The binder covers a target surface made of an exposed strand, the loop leading into it, two helices joined by a glycine-rich turn, and a neighbouring loop that carries an aspartate. This surface offers backbone groups for hydrogen bonding, small nonpolar patches and acidic side chains.

The target is a bacterial toxin: MAEYQCTREEVQQFLNRVKALIPQKDKVTINISPWKGHKVNKTLTYMTETGIGLEDILNVLYKLQVCHYSYTADDRNIHFKGQQVWIFGLRKNIVDKDEDLYIKLKILTTEEDILLIMSFHPENPGCDEQRLQFPYKNTKEI

The starting minibinder has 66 residues: QYLDKGYSKDEKILISLKKETIRYLRRGKYEKAKKAFEKFKKVFFEAGLENNLLFFQQYRYLKSRL

Modelled complex:
Amino acid sequence: MAEYQCTREEVQQFLNRVKALIPQKDKVTINISPWKGHKVNKTLTYMTETGIGLEDILNVLYKLQVCHYSYTADDRNIHFKGQQVWIFGLRKNIVDKDEDLYIKLKILTTEEDILLIMSFHPENPGCDEQRLQFPYKNTKEI
Amino acid sequence: QYLDKGYSKDEKILISLKKETIRYLRRGKYEKAKKAFEKFKKVFFEAGLENNLLFFQQYRYLKSRL
Repeated sequence: MAEYQCTREEVQQFLNRVKALIPQKDKVTINISPWKGHKVNKTLTYMTETGIGLEDILNVLYKLQVCHYSYTADDRNIHFKGQQVWIFGLRKNIVDKDEDLYIKLKILTTEEDILLIMSFHPENPGCDEQRLQFPYKNTKEI
Repeated sequence: QYLDKGYSKDEKILISLKKETIRYLRRGKYEKAKKAFEKFKKVFFEAGLENNLLFFQQYRYLKSRL
């Protein structure tokens, strides 16, 4: 998956679309499949361990800003032309624990826009994942 | 498998109770966590949510901690 940085303005436009979808009933969904390929779904695990639900996640997404943006990647599924996956991160207290969150979002742009939350879990900690970098981290809140 | 925001009344109660239970556990308040989990169990089984992946996994997780 090729990773790249969209402009500050493109990120803001994406966030505007996200925030417009959040209040719309049935326009938001989250991937809680037990497996993503051959890996455990970290979002399902995190929701299980913390007890957070979709509304808790949406509250965090609504507060995303350009400074939380990390990178964009093209979706490998070419059935939907121009589909992009957008990665954000921010530090947030979740159920009495501070977490550096990894957030992956996609807007499905068929007949109507649908916000797909592909990932919402701690930036792992693992041994083989690089920490997120934030190209606009010095952007003041707008 | 995908989850949307169309939760039933019982599902909303379970979400609240699972967060409460986890919050008490993280604060070291074991007896309060156990009481919250007993309420979770009652609603979970009475609502027949054993086939709901998220709530079933949450039940199993809390059971293993309490």

Every structure and effect described here is computed, and none comes from a binding measurement. Each design is made from, and compared with, the best so far, called the reference. Substitutions are always in the binder, and target residues are labelled as such.

## Design 1: Gln57Thr/Gln58Thr

In the binder's third helix, Gln57 grazes target Leu44 and Thr48, while Gln58 rests on target Thr48 and hydrogen-bonds to its backbone. Carrying Gln57Thr/Gln58Thr, the binder is predicted to attach less firmly. No reliable pose emerges. Threonine is shorter than glutamine and less suited to a helix, and either property may contribute.

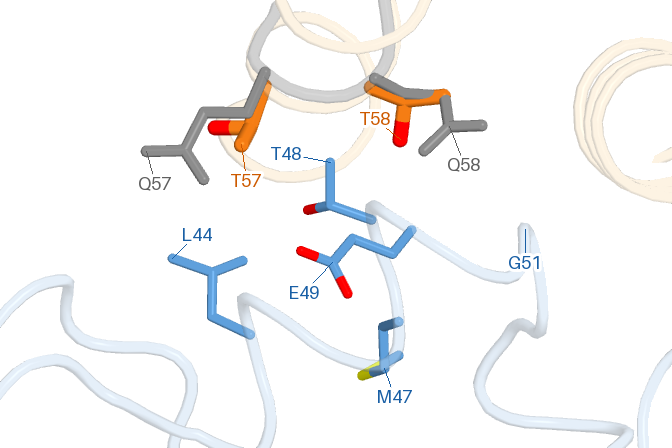
Gln57Thr/Gln58Thr near target Leu44, Met47 and Thr48, with old side chains gray, new ones orange and target residues blue. The close-ups each come from a single predicted structure, whose polar contacts are dashed; the text goes by what most predictions agree on, which may be fewer bonds.

## Design 2: Tyr2Trp/Arg27Ile

Tyr2 lies across target Thr29, Ile30, Asn31 and Leu116, and Arg27 forms a salt bridge with target Asp96. In the prediction, the Tyr2Trp/Arg27Ile form performs worse than the reference. Its placement is uncertain. Isoleucine cannot keep the salt bridge, but the larger ring at position 2 could also be responsible.

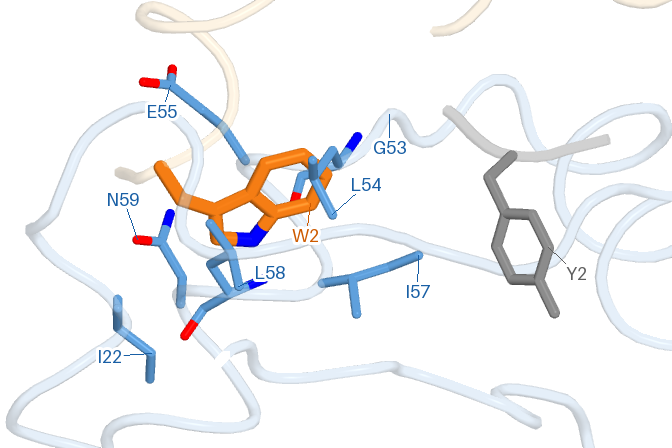
Tyr2Trp overlaid on the reference pose, with target Ile22, Leu54 and Leu58.

## Design 3: Asp4Pro/Tyr61Ser

Asp4 sits near the like charge of target Asp26, and Tyr61 covers target Thr48 and Glu49. The modelled interface for Asp4Pro/Tyr61Ser is likely worse than that of the reference. The new contacts are unresolved. Proline removes a possible repulsion, yet may distort the binder's short strand.

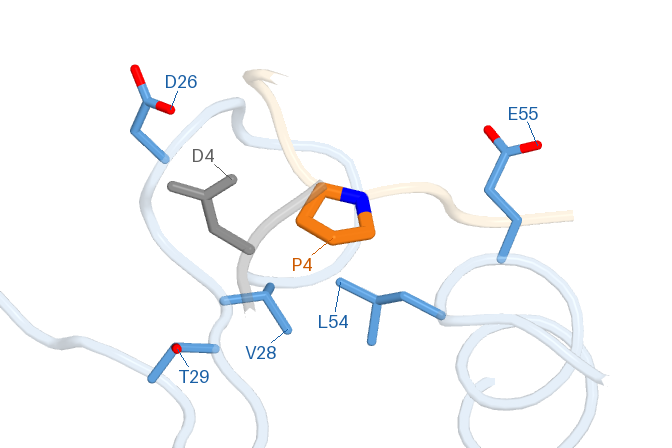
Asp4Pro placed on the reference pose, with target Asp26, Val28 and Thr29.

## Design 4: Lys5Leu/Ile15Tyr

Lys5 hydrogen-bonds to the backbone of target Ile22 and leans on target Leu54 and Leu58. Ile15 only skims target Gly51, Gly53 and Asp56. With Lys5Leu/Ile15Tyr, the binder is expected to attach about as firmly as before, so the reference stays. Without a dependable pose, contacts cannot explain the tie.

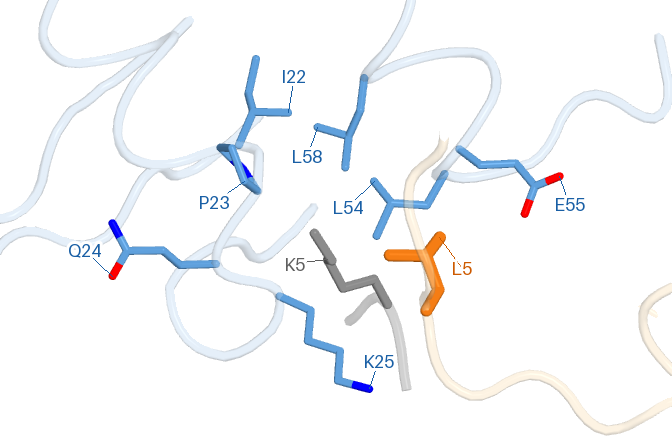
Lys5Leu beside target Ile22, Leu54 and Leu58.

## Design 5: Gln1Met/Tyr7Phe/Arg27Ala/Leu54Lys

Gln1 pairs its backbone with target Ile32 and Ser33, and Tyr7 hydrogen-bonds to the backbone of target Leu54. Arg27 bridges to target Asp96, while the binder's own Leu54 meets target Met47. This form is predicted to perform worse than the reference. Its pose is unsettled, and losing the tyrosine hydroxyl, the arginine charge or the leucine packing could each matter.

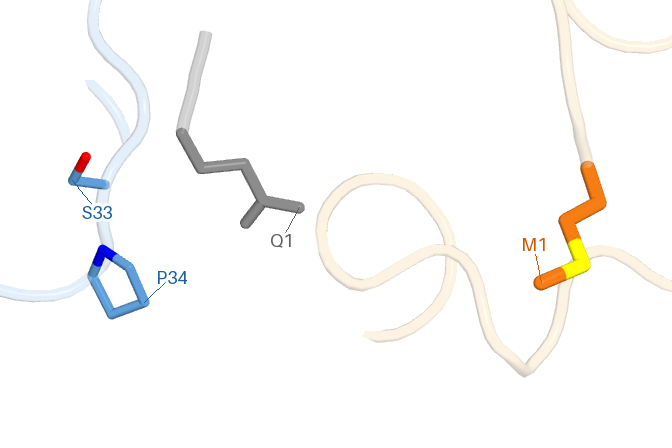
Gln1Met superimposed on the reference pose, with target Ser33 and Pro34.

## Design 6: Lys5Asn/Gln58Asn

Both original side chains hydrogen-bond to backbone, Lys5 at target Ile22 and Gln58 at target Thr48. The computed interface for Lys5Asn/Gln58Asn is likely poorer than the reference's. No trustworthy pose is available. Asparagine at 58 keeps the amide but shortens its reach, a possible cost that cannot be separated from the change at 5.

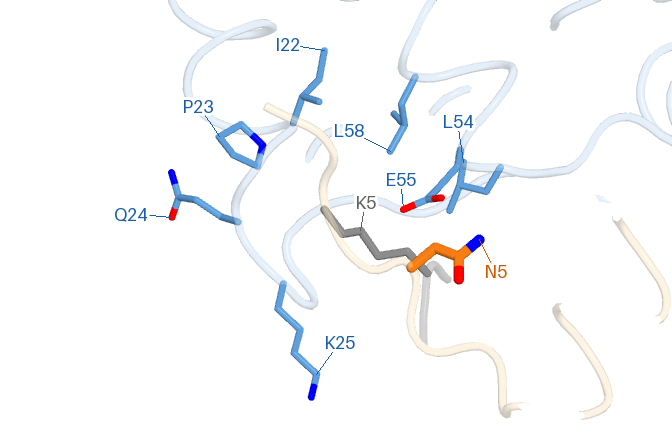
Lys5Asn overlaid on the reference pose, with target Ile22, Gln24 and Leu58.

## Design 7: Ile15Val/Ile22Val

In the binder's first helix, Ile15 brushes the target's glycine-rich turn, and Ile22 contacts target Glu49, Thr50 and Val95. Carrying Ile15Val/Ile22Val, the binder is predicted to attach more firmly, and this design becomes the reference.

Val15 now settles against target Gly53, while Val22 keeps target Thr50 and Val95. Elsewhere, Gln58 loses its hydrogen bond to target Thr48. Valine is one carbon smaller than isoleucine and still nonpolar, so the pair may let the helix sit closer to this shallow surface.

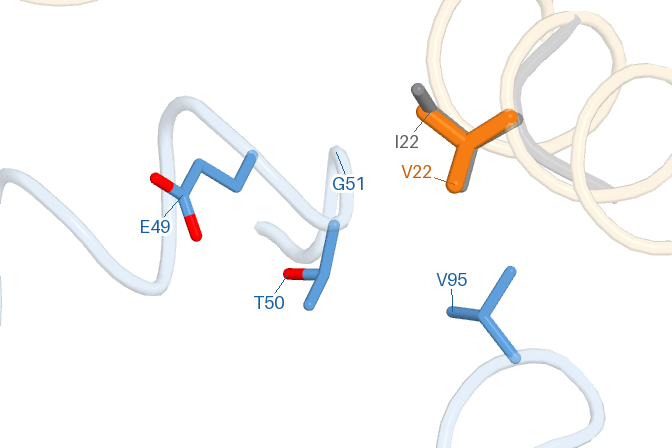
Ile22Val beside target Glu49, Thr50 and Val95.

## Design 8: Lys18Leu/Leu54Met

Lys18 lies against target Gly51, and binder Leu54 against target Met47. In the model, the Lys18Leu/Leu54Met form performs far worse than the reference. It cannot be placed with confidence. Both replacements are nonpolar, which suggests that hydrophobicity alone is not enough at these sites.

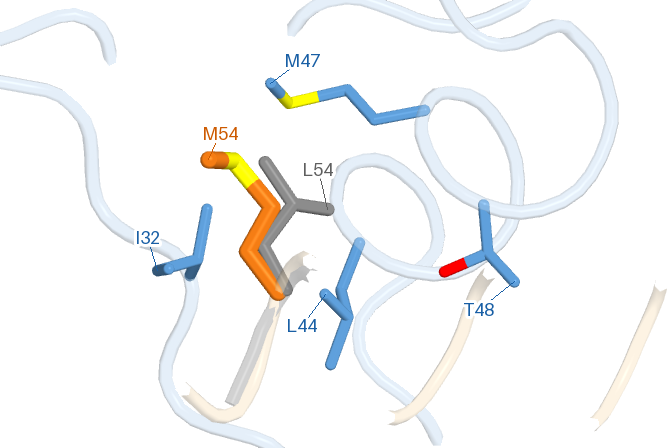
Leu54Met placed on the reference pose, with target Ile32, Leu44 and Met47.

## Design 9: Lys18Ser/Tyr61Gln

Lys18 again starts on target Gly51, and the Tyr61 ring on target Thr48 and Glu49. The predicted interface for Lys18Ser/Tyr61Gln is likely far better than that of the reference, and both substitutions are carried forward.

Ser18 keeps the contact with target Gly51. Gln61 rests on target Thr48 and hydrogen-bonds to its backbone, and Gln57 gains packing against target Leu44. Glycine has no side chain, so a small partner can approach it closely, while glutamine can satisfy exposed backbone near a helix end. Either effect, or both, may underlie the gain.

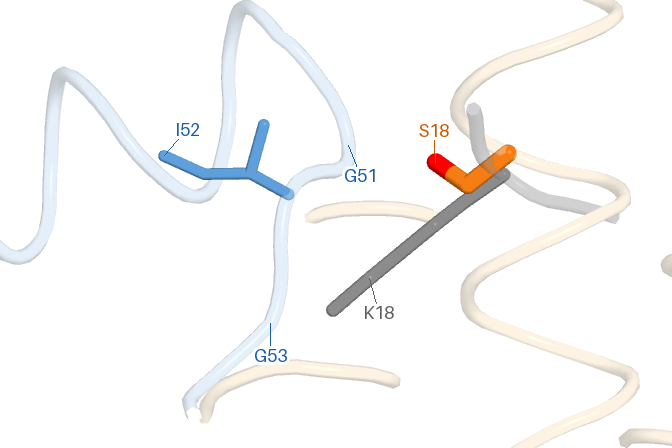
Lys18Ser beside target Gly51, Ile52 and Gly53.

## Design 10: Gln1Gly/Lys19Leu

In the new reference, Gln1 only grazes target Ser33. Lys19 stretches over target Gly51, Ile52 and Val95 and forms a salt bridge with target Asp56. With Gln1Gly/Lys19Leu, the binder is expected to attach far less firmly.

The pose changes: Gly1 has no lasting contact, and Leu19 meets target Thr48 and Gly51. Lysine supplies both a nonpolar stem and a charged tip, so its loss plausibly frees the helix to move, although the flexible glycine may contribute.

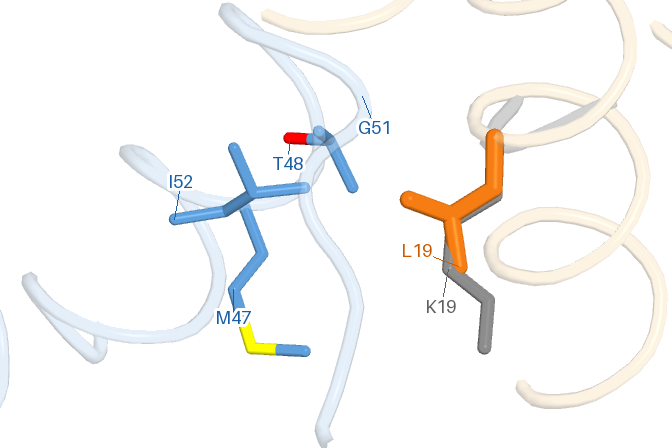
Lys19Leu near target Thr48 and Gly51, with the old binder overlaid on the new pose.

## Design 11: Ser18Thr/Val22Ser

Ser18 touches target Gly51, and Val22 sits against target Thr50 and Val95. The Ser18Thr/Val22Ser form is computed to perform far worse than the reference. Its contacts are uncertain, but threonine may crowd the turn, and serine would put a polar group on a largely nonpolar patch.

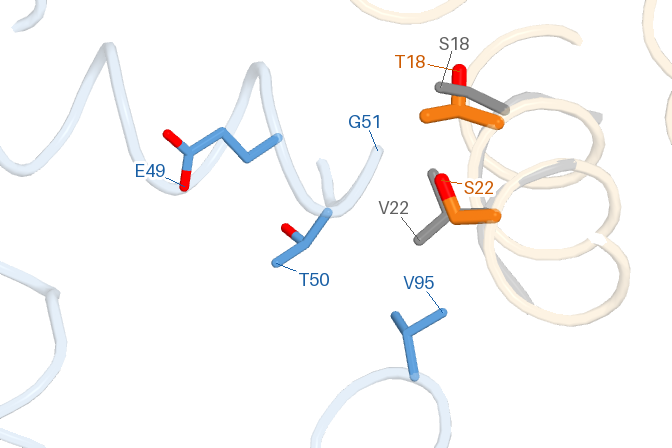
Ser18Thr/Val22Ser superimposed on the reference pose, with target Thr50, Gly51 and Val95.

## Design 12: Leu3Met/Asp4Asn/Arg26Gln/Gln58Leu

Leu3 lightly contacts target Thr29 and Ile30, as Asp4 does target Leu54. Arg26 hydrogen-bonds to the backbone of target Ile94 and Val95, and Gln58 to that of target Met47. The modelled interface is likely far worse than the reference's. No clear pose results. Leucine at 58 cannot make a side-chain hydrogen bond, and glutamine at 26 may fall short of arginine's partners.

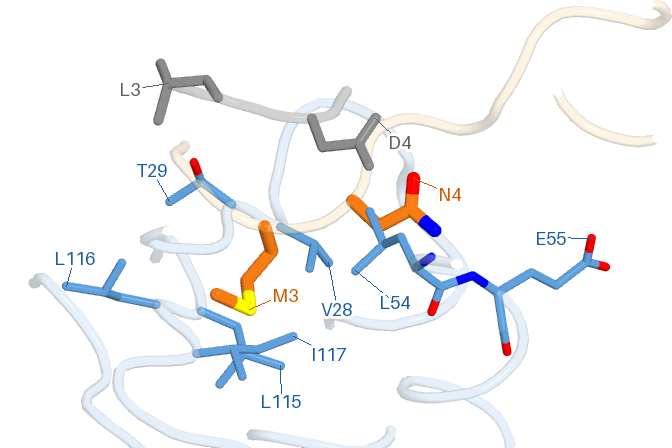
Leu3Met/Asp4Asn overlaid on the reference pose, with target Val28, Thr29 and Leu54.

## Design 13: Tyr2Lys/Arg27Glu/Leu54Lys/Gln57Glu

Tyr2 skims the target strand, Arg27 pairs with target Asp96, binder Leu54 meets target Met47, and Gln57 contacts target Leu44 and Thr48. Carrying these substitutions, the binder is predicted to attach far less firmly. Its position is unresolved. Glutamate at 27 would turn a salt bridge into a repulsion, though any of the new charges might be costly.

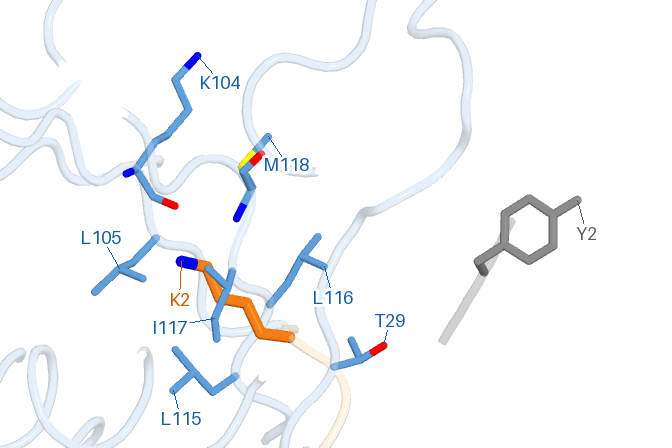
Tyr2Lys placed on the reference pose, with target Thr29, Lys104 and Leu116.

## Design 14: Gln1Gly/Leu3Asp/Asp4Leu/Arg26Lys

Gln1 and Leu3 lie loosely along the target strand, Asp4 brushes target Leu54, and Arg26 bonds to the backbone of target Ile94 and Val95. This form is expected to perform far worse than the reference. There is no reliable pose. Aspartate may suit the strand's nonpolar residues poorly, and lysine keeps arginine's charge without its broad array of hydrogen-bond donors.

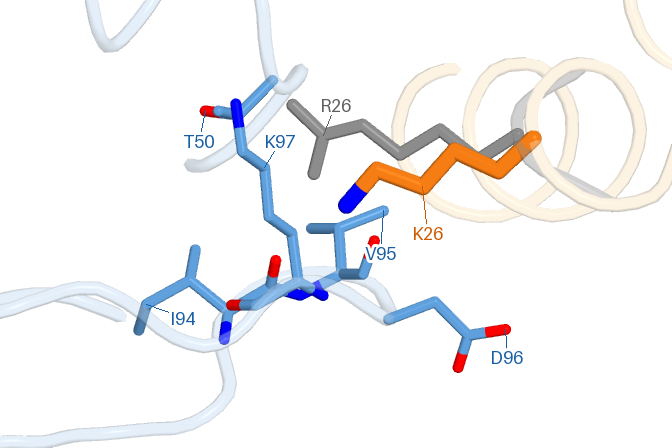
Arg26Lys superimposed on the reference pose, with target Ile94, Val95 and Lys97.

## Design 15: Tyr7Leu/Lys19Trp

Tyr7 lies on target Gly53 and Leu54, bonding to the latter's backbone, and Lys19 bridges to target Asp56. The computed interface for Tyr7Leu/Lys19Trp is likely far poorer than that of the reference. Its geometry is uncertain. As in design 10, removing Lys19 accompanies a large loss, although neither design isolates it.

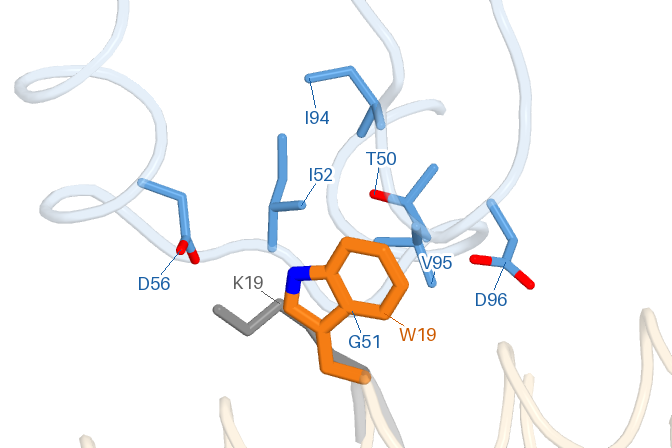
Lys19Trp overlaid on the reference pose, with target Ile52, Asp56 and Val95.

## Design 16: Tyr2Glu/Leu3Ile/Asp4Arg/Val15Lys

Tyr2 and Leu3 graze the target strand, Asp4 grazes target Leu54, and Val15 rests on target Gly53. With these substitutions, the binder is predicted to attach far less firmly.

Glu2 contacts target Thr29 and Asn31, Ile3 makes a backbone hydrogen bond to target Thr29, and Arg4 hardly engages. Lys15 bonds to the backbone of target Gly51 and Ile52, and Arg65 to that of target Glu49. Meanwhile, Gln57 loses its packing with target Leu44 and its bond to target Thr48. These mixed changes do not explain so large a decline.

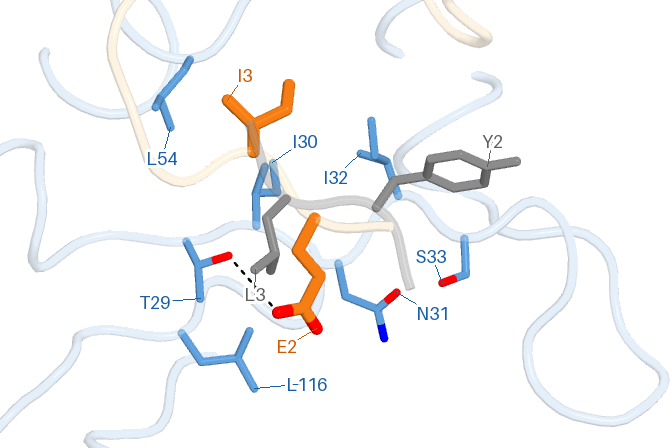
Tyr2Glu/Leu3Ile beside target Thr29, Ile30 and Asn31.

## Design 17: Asp4Lys/Lys5Asn/Gly6Asn/Gln57Ser

Asp4 and Lys5 make glancing contact with target Leu54 and Lys25, respectively, and Gly6 has no stable partner. Gln57 touches target Leu44 and hydrogen-bonds to target Thr48. In the prediction, this form performs better than the reference and replaces it.

Lys4 lies on target Thr29. Asn5 hydrogen-bonds to the backbone of target Ile22, Gln24, Asp26, Lys27 and Val28, and Asn6 bonds to target Asp26. Ser57 still touches target Thr48, while Tyr7 moves its hydrogen bond from target Leu54 to target Glu55. Asparagine both donates and accepts hydrogen bonds, which probably suits the exposed target loop. Lys5Asn also appears in the poorer design 6, however, so any benefit may depend on the accompanying residues.

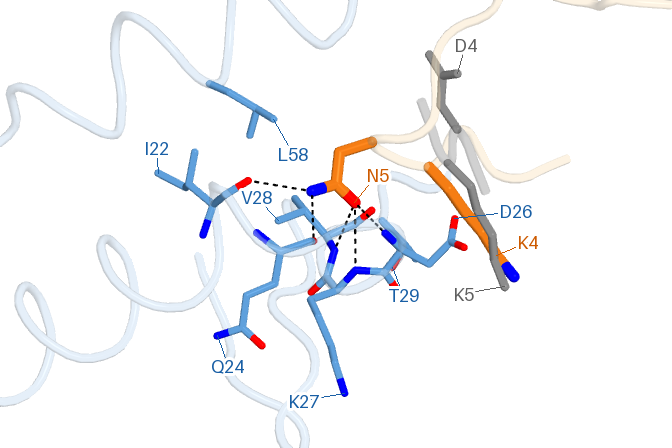
Asp4Lys/Lys5Asn near target Ile22, Asp26, Val28 and Thr29, with the old binder overlaid on the new pose.

## The resulting binder

Design 17 is the best overall: QYLKNNYSKDEKILVSLSKETVRYLRRGKYEKAKKAFEKFKKVFFEAGLENNLLFFSQYRQLKSRL

It carries Asp4Lys/Lys5Asn/Gly6Asn/Ile15Val/Lys18Ser/Ile22Val/Gln57Ser/Tyr61Gln. Its interface is modelled with confidence and is predicted to be far better than the starting one.

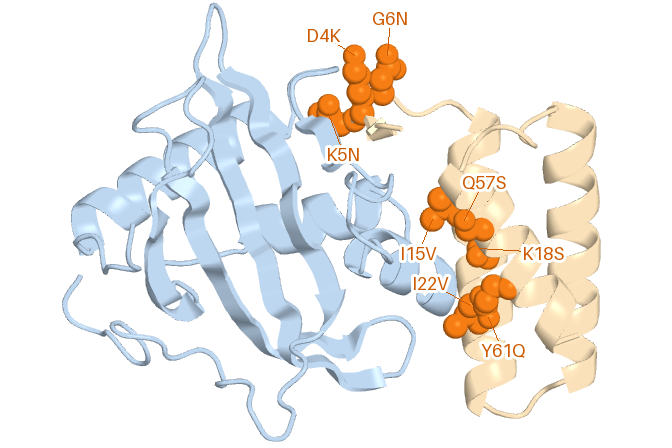
The whole final complex, with the target pale blue, the binder pale orange and side chains that differ from the start as orange spheres.

Because substitutions always come in groups, the preferences at single positions are inferences. The predictions favor a binder strand whose backbone, at positions 1 and 3, pairs with target Ile32 and Ile30. Asparagines at 5 and 6 then engage the adjoining target loop, and Tyr7 lies on target Leu54 and Glu55.

Along the first helix, they favor small side chains facing target Thr50 to Gly53: valine at 15 and 22, and serine at 18. Long basic residues surround these, with Lys19 reaching target Asp56, Arg23 and Arg27 reaching target Asp96, and Arg26 holding the nearby target backbone. In the third helix, leucines at 53 and 54 cover target Ile32, Leu44 and Met47, and glutamines at 58 and 61 bond to backbone around target Thr48.

The predictions disfavor designs that replace Lys19, Arg26, Arg27, Leu54 or Gln58, put proline in the strand, enlarge position 18 or make position 22 polar. Overall, they favor compact packing against the target's turn, amides for its exposed backbone and positive charge opposite target Asp56 and Asp96.